An arginine projects from the end of a largely nonpolar stretch of helix in the target, a DUF86 domain-containing protein from Gammaproteobacteria. It offers a binder both a positive charge to pair with and a hydrocarbon stem to lean on. The binder here is a nanobody (VHH), numbered sequentially along its chain.

Target sequence: MTDRVLQAKAEALQRCLARIRATCPATAEALSRDIDAQDIVSVNLIRAVQLAVDMASHATVAEGVPPPTTMAESFDRLADAGRIEPDLARRLRSAVGFRNLAVHAYDRMDWAVVHALATTRLGDLEALARALLVPPTPRAPSRR

Starting nanobody: EVQLVESGGGLVQAGGSLRLSCVASGIPDLSDFLAWYRQPPGNERDWVATIVGGKIDYADSVKGRFTVSRDNAKNTLYLQMNSLEPEDTATYYCWDFDENIWGQGTLVTVSS

The two are predicted to dock like this:
Amino acid sequence: MTDRVLQAKAEALQRCLARIRATCPATAEALSRDIDAQDIVSVNLIRAVQLAVDMASHATVAEGVPPPTTMAESFDRLADAGRIEPDLARRLRSAVGFRNLAVHAYDRMDWAVVHALATTRLGDLEALARALLVPPTPRAPSRR
Amino acid sequence: EVQLVESGGGLVQAGGSLRLSCVASGIPDLSDFLAWYRQPPGNERDWVATIVGGKIDYADSVKGRFTVSRDNAKNTLYLQMNSLEPEDTATYYCWDFDENIWGQGTLVTVSS
């Protein structure tokens, strides 16, 4: 049975990713010169990362794991629980690092990094969504 | 602890070549998202090239002259710089995006 909150967030995530794919220019240099593409790609990438964080946080509560203390910690908790691979958790943490920089220092945005993320790392967000839409494997019962 | 160390910089005449190396330690493998940046004297750090999962992108100013490669067995990122111009004078840094670590830099000086 699919969690309706997770499904709604996954659908919003897919819309963000579709918008990025439809708009992102072929090269980092083309993105650096196209203010409209910059706005569309960056906003949707920021939103997509936030949705991934929200999905991960929601899933950690559903697994009975203690709440994370930072946005990025949710991914580590899911990897510890066996829901995602450790390398995926690490790449998702890096995406949070980008999102935090983009929110606080947009005027210093590195469009080469944005382009690399937009063209090579969207699959990580999709992989997270797919993993979380599958119900968790039951844990062994506590003896206490 | 993860560390990046650049090497291979030096003084070279215009038209010459250099190969920079960036060696990582404290991790089993470099991440798949690596980049070269440079900081010309008195200027801000500029993007040079990125390699992510085998996809390589270059700044227009270096395209055709610089080549990025990596050797996973040696845990090393390379920058081959050909047809060097005085405008290429800078401190060159490597960056591992996933670990968010920078090297200390290696100076390249291109004289006319």
């Amino acid at each position: 049975m699919t969690d309706r909150v997770l499904q709604a967030k996954a659908e919003a995530l897919q819309r963000c990713l579709a918008r990025i794919r439809a708009t992102c220019p072929a090269t980092a240099e083309a993105l650096s010169r196209d203010i409209d593409a910059q706005d569309i790609v960056s906003v949707n990438l920021i939103r997509a990362v936030q949705l991934a964080v929200d999905m991960a946080s929601h899933a950690t509560v559903a697994e009975g794991v203690p709440p994370p203390t930072t946005m990025a910690e949710s991914f580590d908790r899911l990897a510890d629980a066996g829901r995602i691979e450790p390398d995926l958790a690490r790449r998702l943490r890096s995406a949070v690092g980008f999102r935090n920089l983009a929110v606080h220092a947009y005027d210093r945005m590195d469009w080469a990094v944005v382009h690399a993320l937009a063209t090579t790392r969207l699959g990580d967000l999709e992989a997270l969504a797919r993993a979380l839409l599958v119900p968790p494997t039951p844990r062994a019962p506590s003896r206490r | 602890e993860v560390q990046l160390v650049e090497s291979g910089g030096g003084l070279v005449q215009a038209g010459g070549s250099l190969r920079l190396s960036c060696v990582a330690s404290g991790i089993p493998d470099l991440s798949d998202f690596l980049a070269w940046y440079r900081q010309p004297p008195g200027n801000e750090r500029d993007w040079v090239a990125t390699i992510v999962g085998g996809k390589i992108d270059y700044a227009d100013s270096v395209k055709g002259r610089f080549t990025v490669s990596r050797d996973n067995a040696k845990n090393t990122l390379y920058l081959q710089m050909n047809s060097l111009e005085p405008e290429d004078t800078a401190t060159y840094y490597c960056w591992d995006f996933d670990e968010n670590i920078w090297g200390q830099g290696t100076l390249v000086t291109v004289s006319s």

All structures and binding outcomes here are computed predictions, with no assay behind them.

The arginine is the target's R121. In the starting model, nanobody residues D32 and D98 form salt bridges with it, while F33, V52, W95 and F97 cover the target's helical surface from V113 to R121. Each mutant is compared with the template, the best design so far, and its replacements are kept only if it takes over that role.

## Mutant 1: V52I+F97I

The nanobody's V52, in CDR2, rests against the target's T120, and F97, in CDR3, lies across the target's S94, V113 and L117. Binding-wise, V52I+F97I is predicted to be severely impaired. No reliable complex emerges. Isoleucine may crowd position 52 or cover too little at 97, but the two effects cannot be separated.

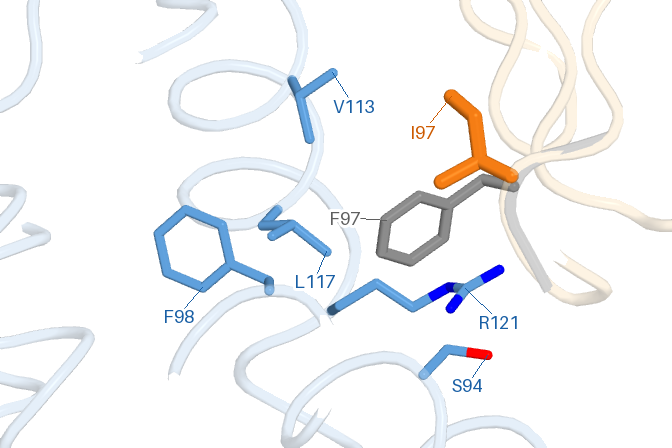
F97I laid onto the template's pose near target S94, V113 and L117, with the old side chain gray, the new one orange and target residues blue. Dashes in these pictures mark polar contacts in a single prediction; only those that persist from model to model count as bonds in the text.

## Mutant 2: F33L+E99D

F33, in the nanobody's CDR1, contacts the target's A116, L117 and R121, while E99, in CDR3, forms a salt bridge with the target's R90. The predicted call on F33L+E99D is greatly reduced binding. The nanobody finds no dependable placement. Both replacements keep their chemical class but shrink, so either may fall short of its partners.

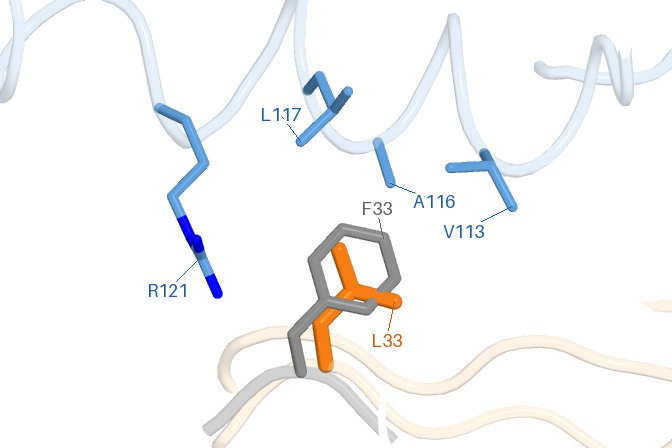
F33L beside target V113, A116, L117 and R121.

## Mutant 3: D57I+D98N

The nanobody's D57, in CDR2, grazes the target's H115. D98 hydrogen-bonds to the target's S94 through backbone and side chain, and pairs with its R121. D57I+D98N sharply reduces predicted affinity, leaving the binding geometry uncertain. Asparagine keeps aspartate's shape but cannot form a salt bridge, a plausible cost, although D57I may contribute.

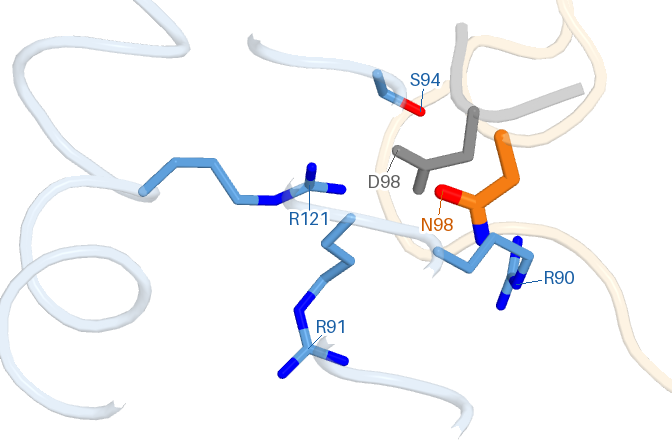
D98N laid onto the template's pose near target R90, S94 and R121.

## Mutant 4: E99N

E99N replaces the CDR3 glutamate that pairs with the target's R90 with a shorter, neutral amide. The takeaway is that predicted binding improves, and this mutant becomes the template. N99 hydrogen-bonds to R90, while the salt bridge between the nanobody's D32 and the target's R121 disappears. A charge at 99 thus seems dispensable, though these contacts do not explain the gain.

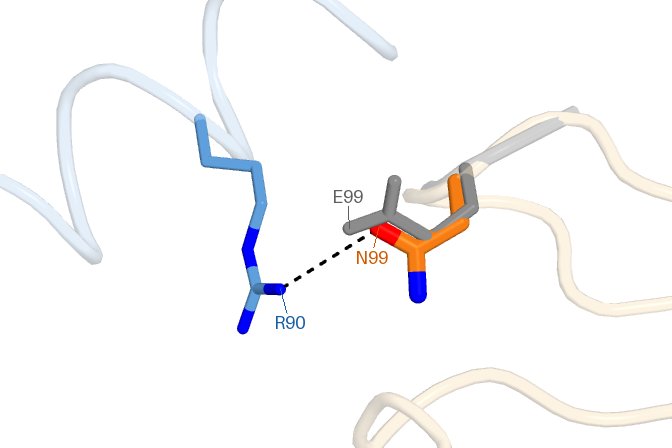
E99N beside target R90.

## Mutant 5: D32Y+V52T

In this template the nanobody's D32 only brushes the target's R121, and V52 still sits against the target's T120. With D32Y+V52T, the binder is a far weaker predicted hit than the template. It adopts a different pose, with Y32 against the target's R130 and T52 making no lasting contact. Losing either the charge or the nonpolar contact could unsettle the original arrangement.

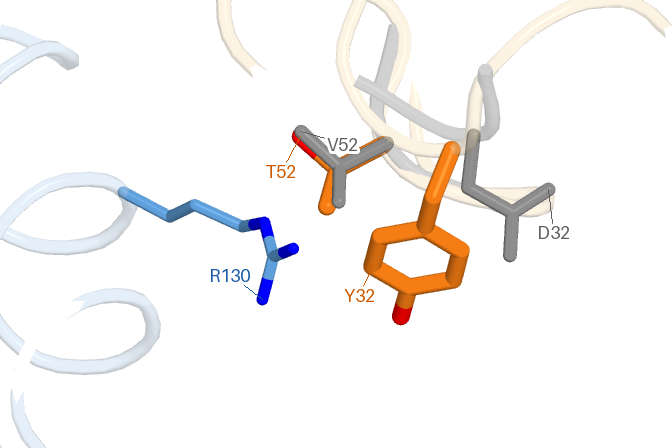
D32Y and V52T with the old binder laid onto the new pose, showing target R130.

## Mutant 6: D98Y

D98Y puts a phenol ring in place of the CDR3 carboxylate that engages the target's S94 and R121. Against the target, it makes for a much worse binder in the prediction, and no convincing pose results. Tyrosine is bulky and, like the asparagine tried earlier, uncharged. The likely inference is that this arginine-rich spot suits a compact anion.

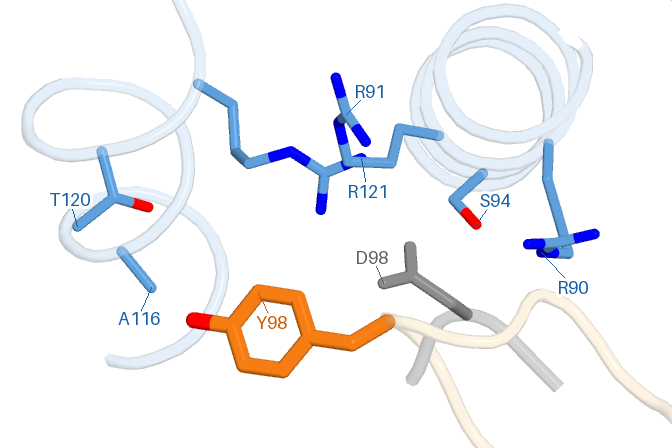
D98Y near target R90, R91, S94 and R121.

## Mutant 7: F33G+F97A

The nanobody's F33 covers the target's A116, L117 and R121, and F97 meets the same leucine along with the target's S94 and V113. Predicted binding of F33G+F97A is drastically impaired, with no trustworthy model of the complex. Removing both rings probably strips the cover from the nonpolar patch, although each ring's share is unknown.

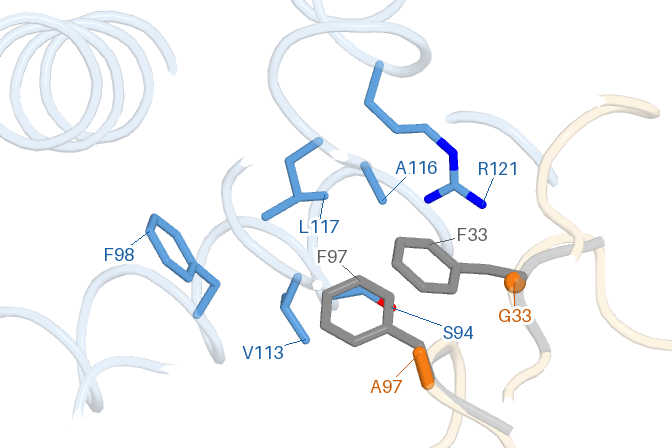
F33G and F97A laid onto the template's pose around target V113, A116, L117 and R121.

## Mutant 8: F33L

F33L alone exchanges the ring against the target's A116, L117 and R121 for a branched aliphatic group. The predicted call is a large loss of binding. No well-defined complex forms, and this time a single replacement is responsible. Hydrophobicity alone appears insufficient: a broad, flat ring probably fits the helix and the arginine in a way leucine cannot.

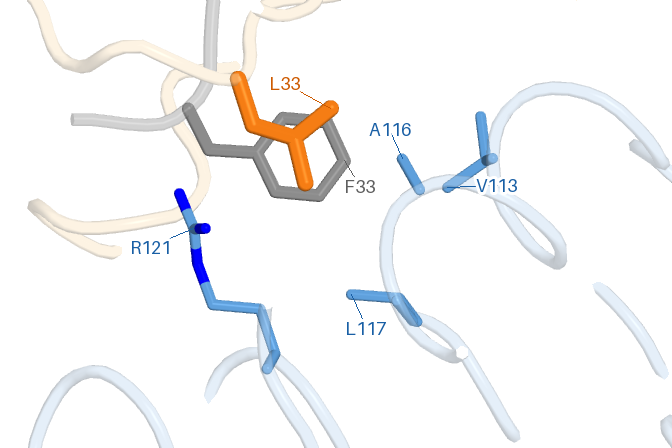
F33L against target A116, L117 and R121.

## Mutant 9: I56T+N99E

The nanobody's I56, in CDR2, has no persistent target contact, and N99 hydrogen-bonds to the target's R90. I56T+N99E enhances predicted affinity and becomes the template.

Neither T56 nor E99 holds a steady contact. Elsewhere, the nanobody's D32 regains its salt bridge with the target's R121, and its D60 gains a backbone hydrogen bond to the target's E29. Since glutamate is restored, only I56T distinguishes this design from the start. That points to an indirect benefit from threonine, by a route the contacts do not reveal.

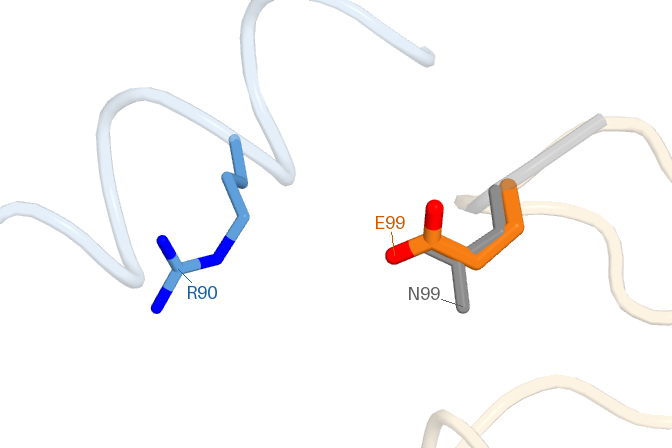
N99E with target R90.

## Mutant 10: F33M+A59L

The nanobody's F33 lies on the target's A116, L117 and R121, while A59, in CDR2, just reaches the target's E29. For F33M+A59L, predicted binding deteriorates sharply, and the nanobody cannot be placed with confidence. Flexible methionine may, like leucine, be a poor stand-in for the ring, but added bulk at 59 could also interfere.

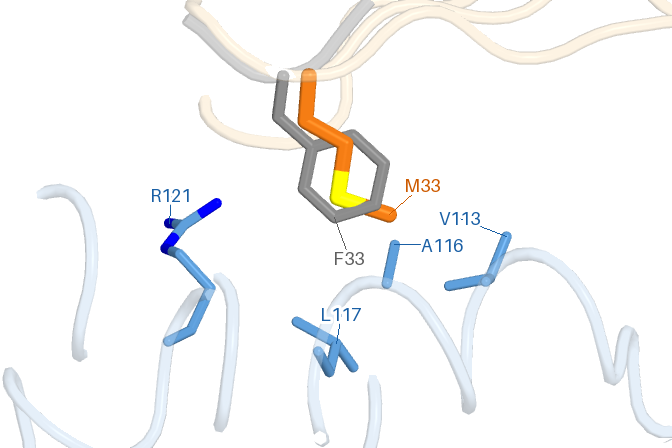
F33M beside target V113, A116, L117 and R121.

## Mutant 11: D57L+A59H

The nanobody's D57 now rests on the target's T27 and hydrogen-bonds to the backbone of its A28. A59 lightly touches the target's E29. The binder with D57L+A59H is a far weaker predicted hit, without a settled pose. Leucine cannot accept that hydrogen bond, and histidine may crowd its neighbors; either could account for the loss.

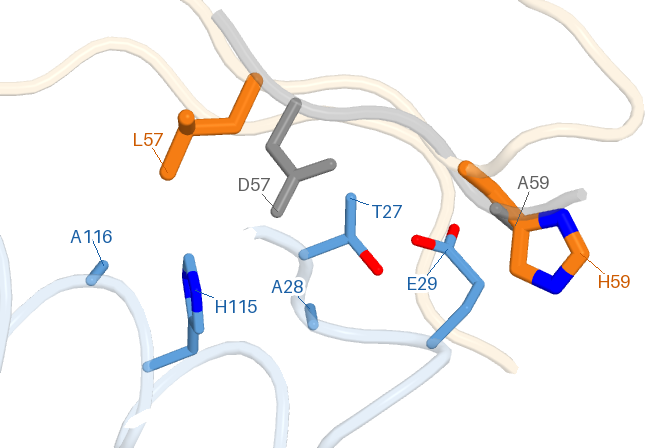
D57L and A59H near target T27, A28, E29 and H115.

## Mutant 12: F33L+E99G

The nanobody's F33 contacts the target's A116, L117 and R121, whereas E99 has no regular partner in this template. F33L+E99G makes for a much worse predicted binder, with no credible docking arrangement. The earlier result for F33L alone is enough to explain this, so little is learned about glycine at 99.

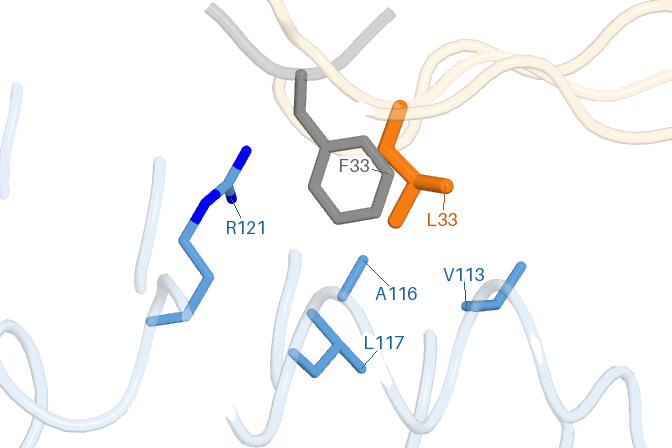
F33L near target V113, A116, L117 and R121.

## Mutant 13: F33L+G53D

This mutant again replaces the ring on the target's A116, L117 and R121, and adds a carboxylate at G53, a CDR2 position without stable target contact. Binding-wise, F33L+G53D is predicted to be heavily impaired. Its pose is unresolved. Whatever D53 does, it fails to offset the probable cost of losing the phenylalanine.

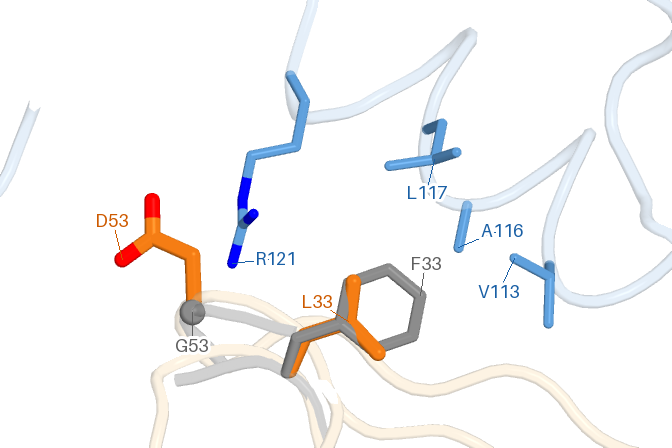
F33L and G53D laid onto the template's pose, with target A116, L117 and R121.

## Mutant 14: Y58E+A59G

The nanobody's Y58 and A59 both skim the target's E29. The predicted call on Y58E+A59G is reduced binding, a plain loss though milder than the earlier ones. E58 and G59 still skim E29, but the nanobody's D57 no longer rests on the target's T27. A negative charge near E29, or a backbone loosened by glycine, may disturb this edge of the interface.

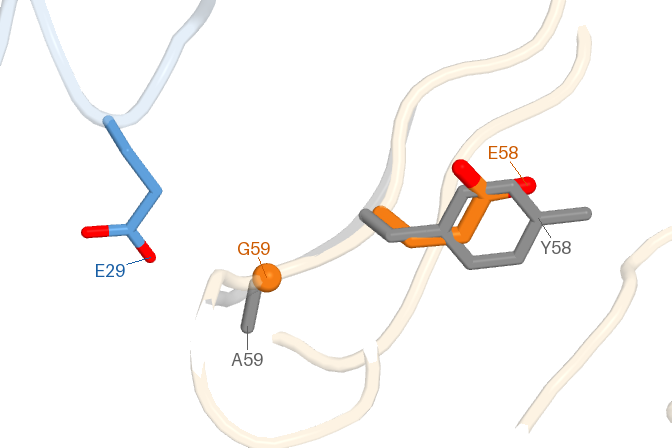
Y58E and A59G beside target E29.

## Mutant 15: V52T

V52T exchanges a methyl group for a hydroxyl in the side chain that meets the target's T120. The replacement greatly reduces predicted affinity, and no reliable pose remains. Threonine and valine are nearly the same shape, so polarity is the likely cause: a hydroxyl is costly to bury without a suitable partner. Isoleucine, tried only alongside F97I, leaves the size limit here uncertain.

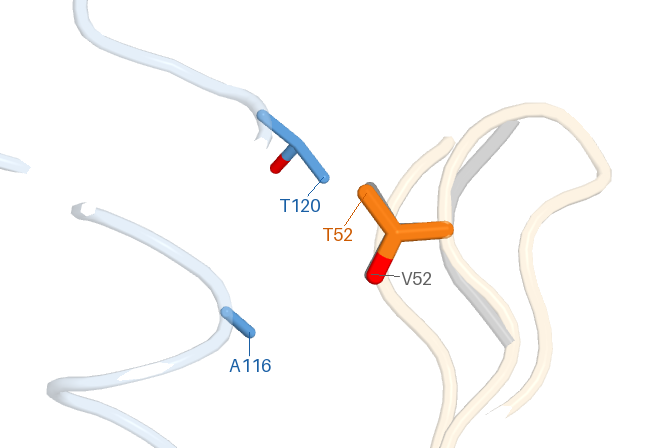
V52T laid onto the template's pose beside target A116 and T120.

## Mutant 16: D32Y

D32Y replaces the CDR1 aspartate that, in this template, forms a salt bridge with the target's R121. The takeaway is that predicted binding deteriorates steeply, with no dependable complex. Lost charge pairing may contribute, but E99N improved the prediction while losing that same bridge. Tyrosine's bulk may therefore matter as well.

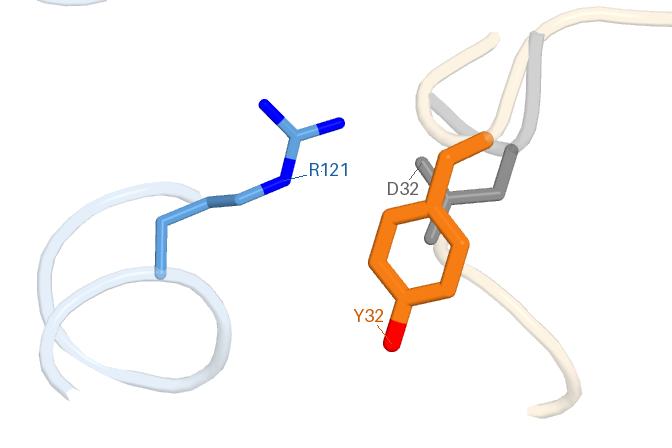
D32Y laid onto the template's pose beside target R121.

## Mutant 17: P28L+K55Y

The nanobody's P28, in CDR1, makes no sustained target contact, while K55, in CDR2, hydrogen-bonds to the target's T119. The binder with P28L+K55Y is a stronger predicted hit and becomes the template.

L28 also lacks a steady contact. Y55 hydrogen-bonds to the target's H115 and lies against H115, A116, T119 and T120, and the nanobody's D98 gains a salt bridge with the target's R90. Tyrosine plausibly suits this partly polar surface by combining a broad ring with a hydroxyl, although an indirect contribution from P28L cannot be excluded.

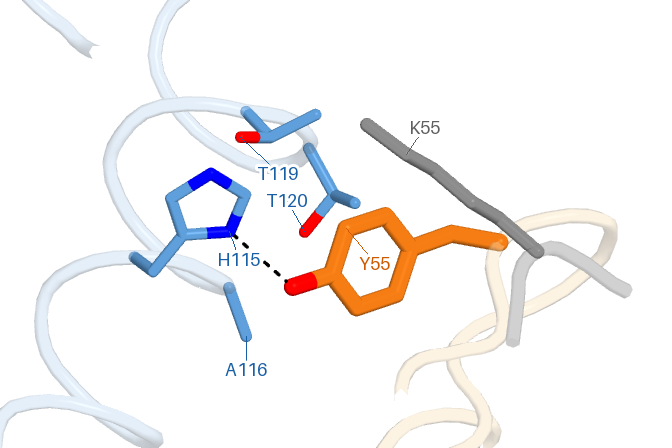
K55Y beside target H115, A116, T119 and T120.

## The resulting design

The best design overall carries P28L+K55Y+I56T. Its predicted binding is far better than the starting nanobody's, and its interface is modelled with confidence.

Final nanobody: EVQLVESGGGLVQAGGSLRLSCVASGILDLSDFLAWYRQPPGNERDWVATIVGGYTDYADSVKGRFTVSRDNAKNTLYLQMNSLEPEDTATYYCWDFDENIWGQGTLVTVSS

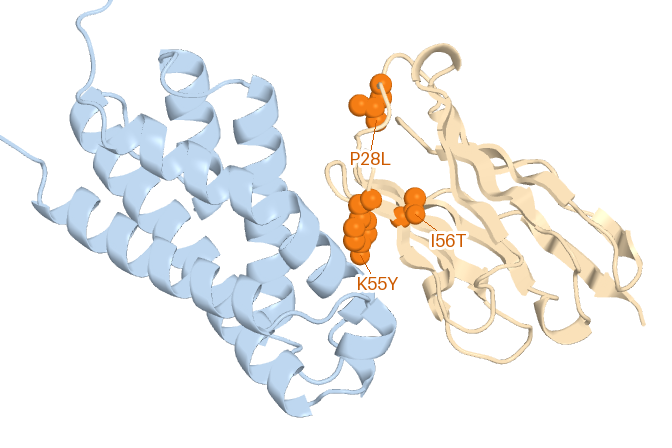
The whole final complex, with the target pale blue, the nanobody pale orange and side chains that differ from the start as orange spheres.

## What the target asks of a binder

The predictions favor aromatic cover over the target's V113, A116 and L117, supplied by the nanobody's F33, W95 and F97. The evidence is firmest for F33; F97 changes only in pairs, and W95 is untested. Beside this core, they favor nonpolar V52 against the target's T120. The best design adds Y55 along the same helix.

They also favor compact acidic side chains at nanobody positions 32 and 98, facing the target's R121, with D98 reaching the target's S94 and R90 too. At the other edge, the nanobody's D57 meets the target's T27 and A28, and its D60 pairs with the target's R33. Framework residues Y37 and W47, also untested, contact the target's D110 and A112 respectively. Nanobody position 99 accommodates glutamate or asparagine, and threonine is favored at 56 without a direct contact.

The clearest things to avoid, according to the predictions, are leucine at nanobody position 33, threonine at 52 and tyrosine at 32 or 98. Paired replacements also counsel caution over nonpolar side chains at 57 and changes at 58 and 59.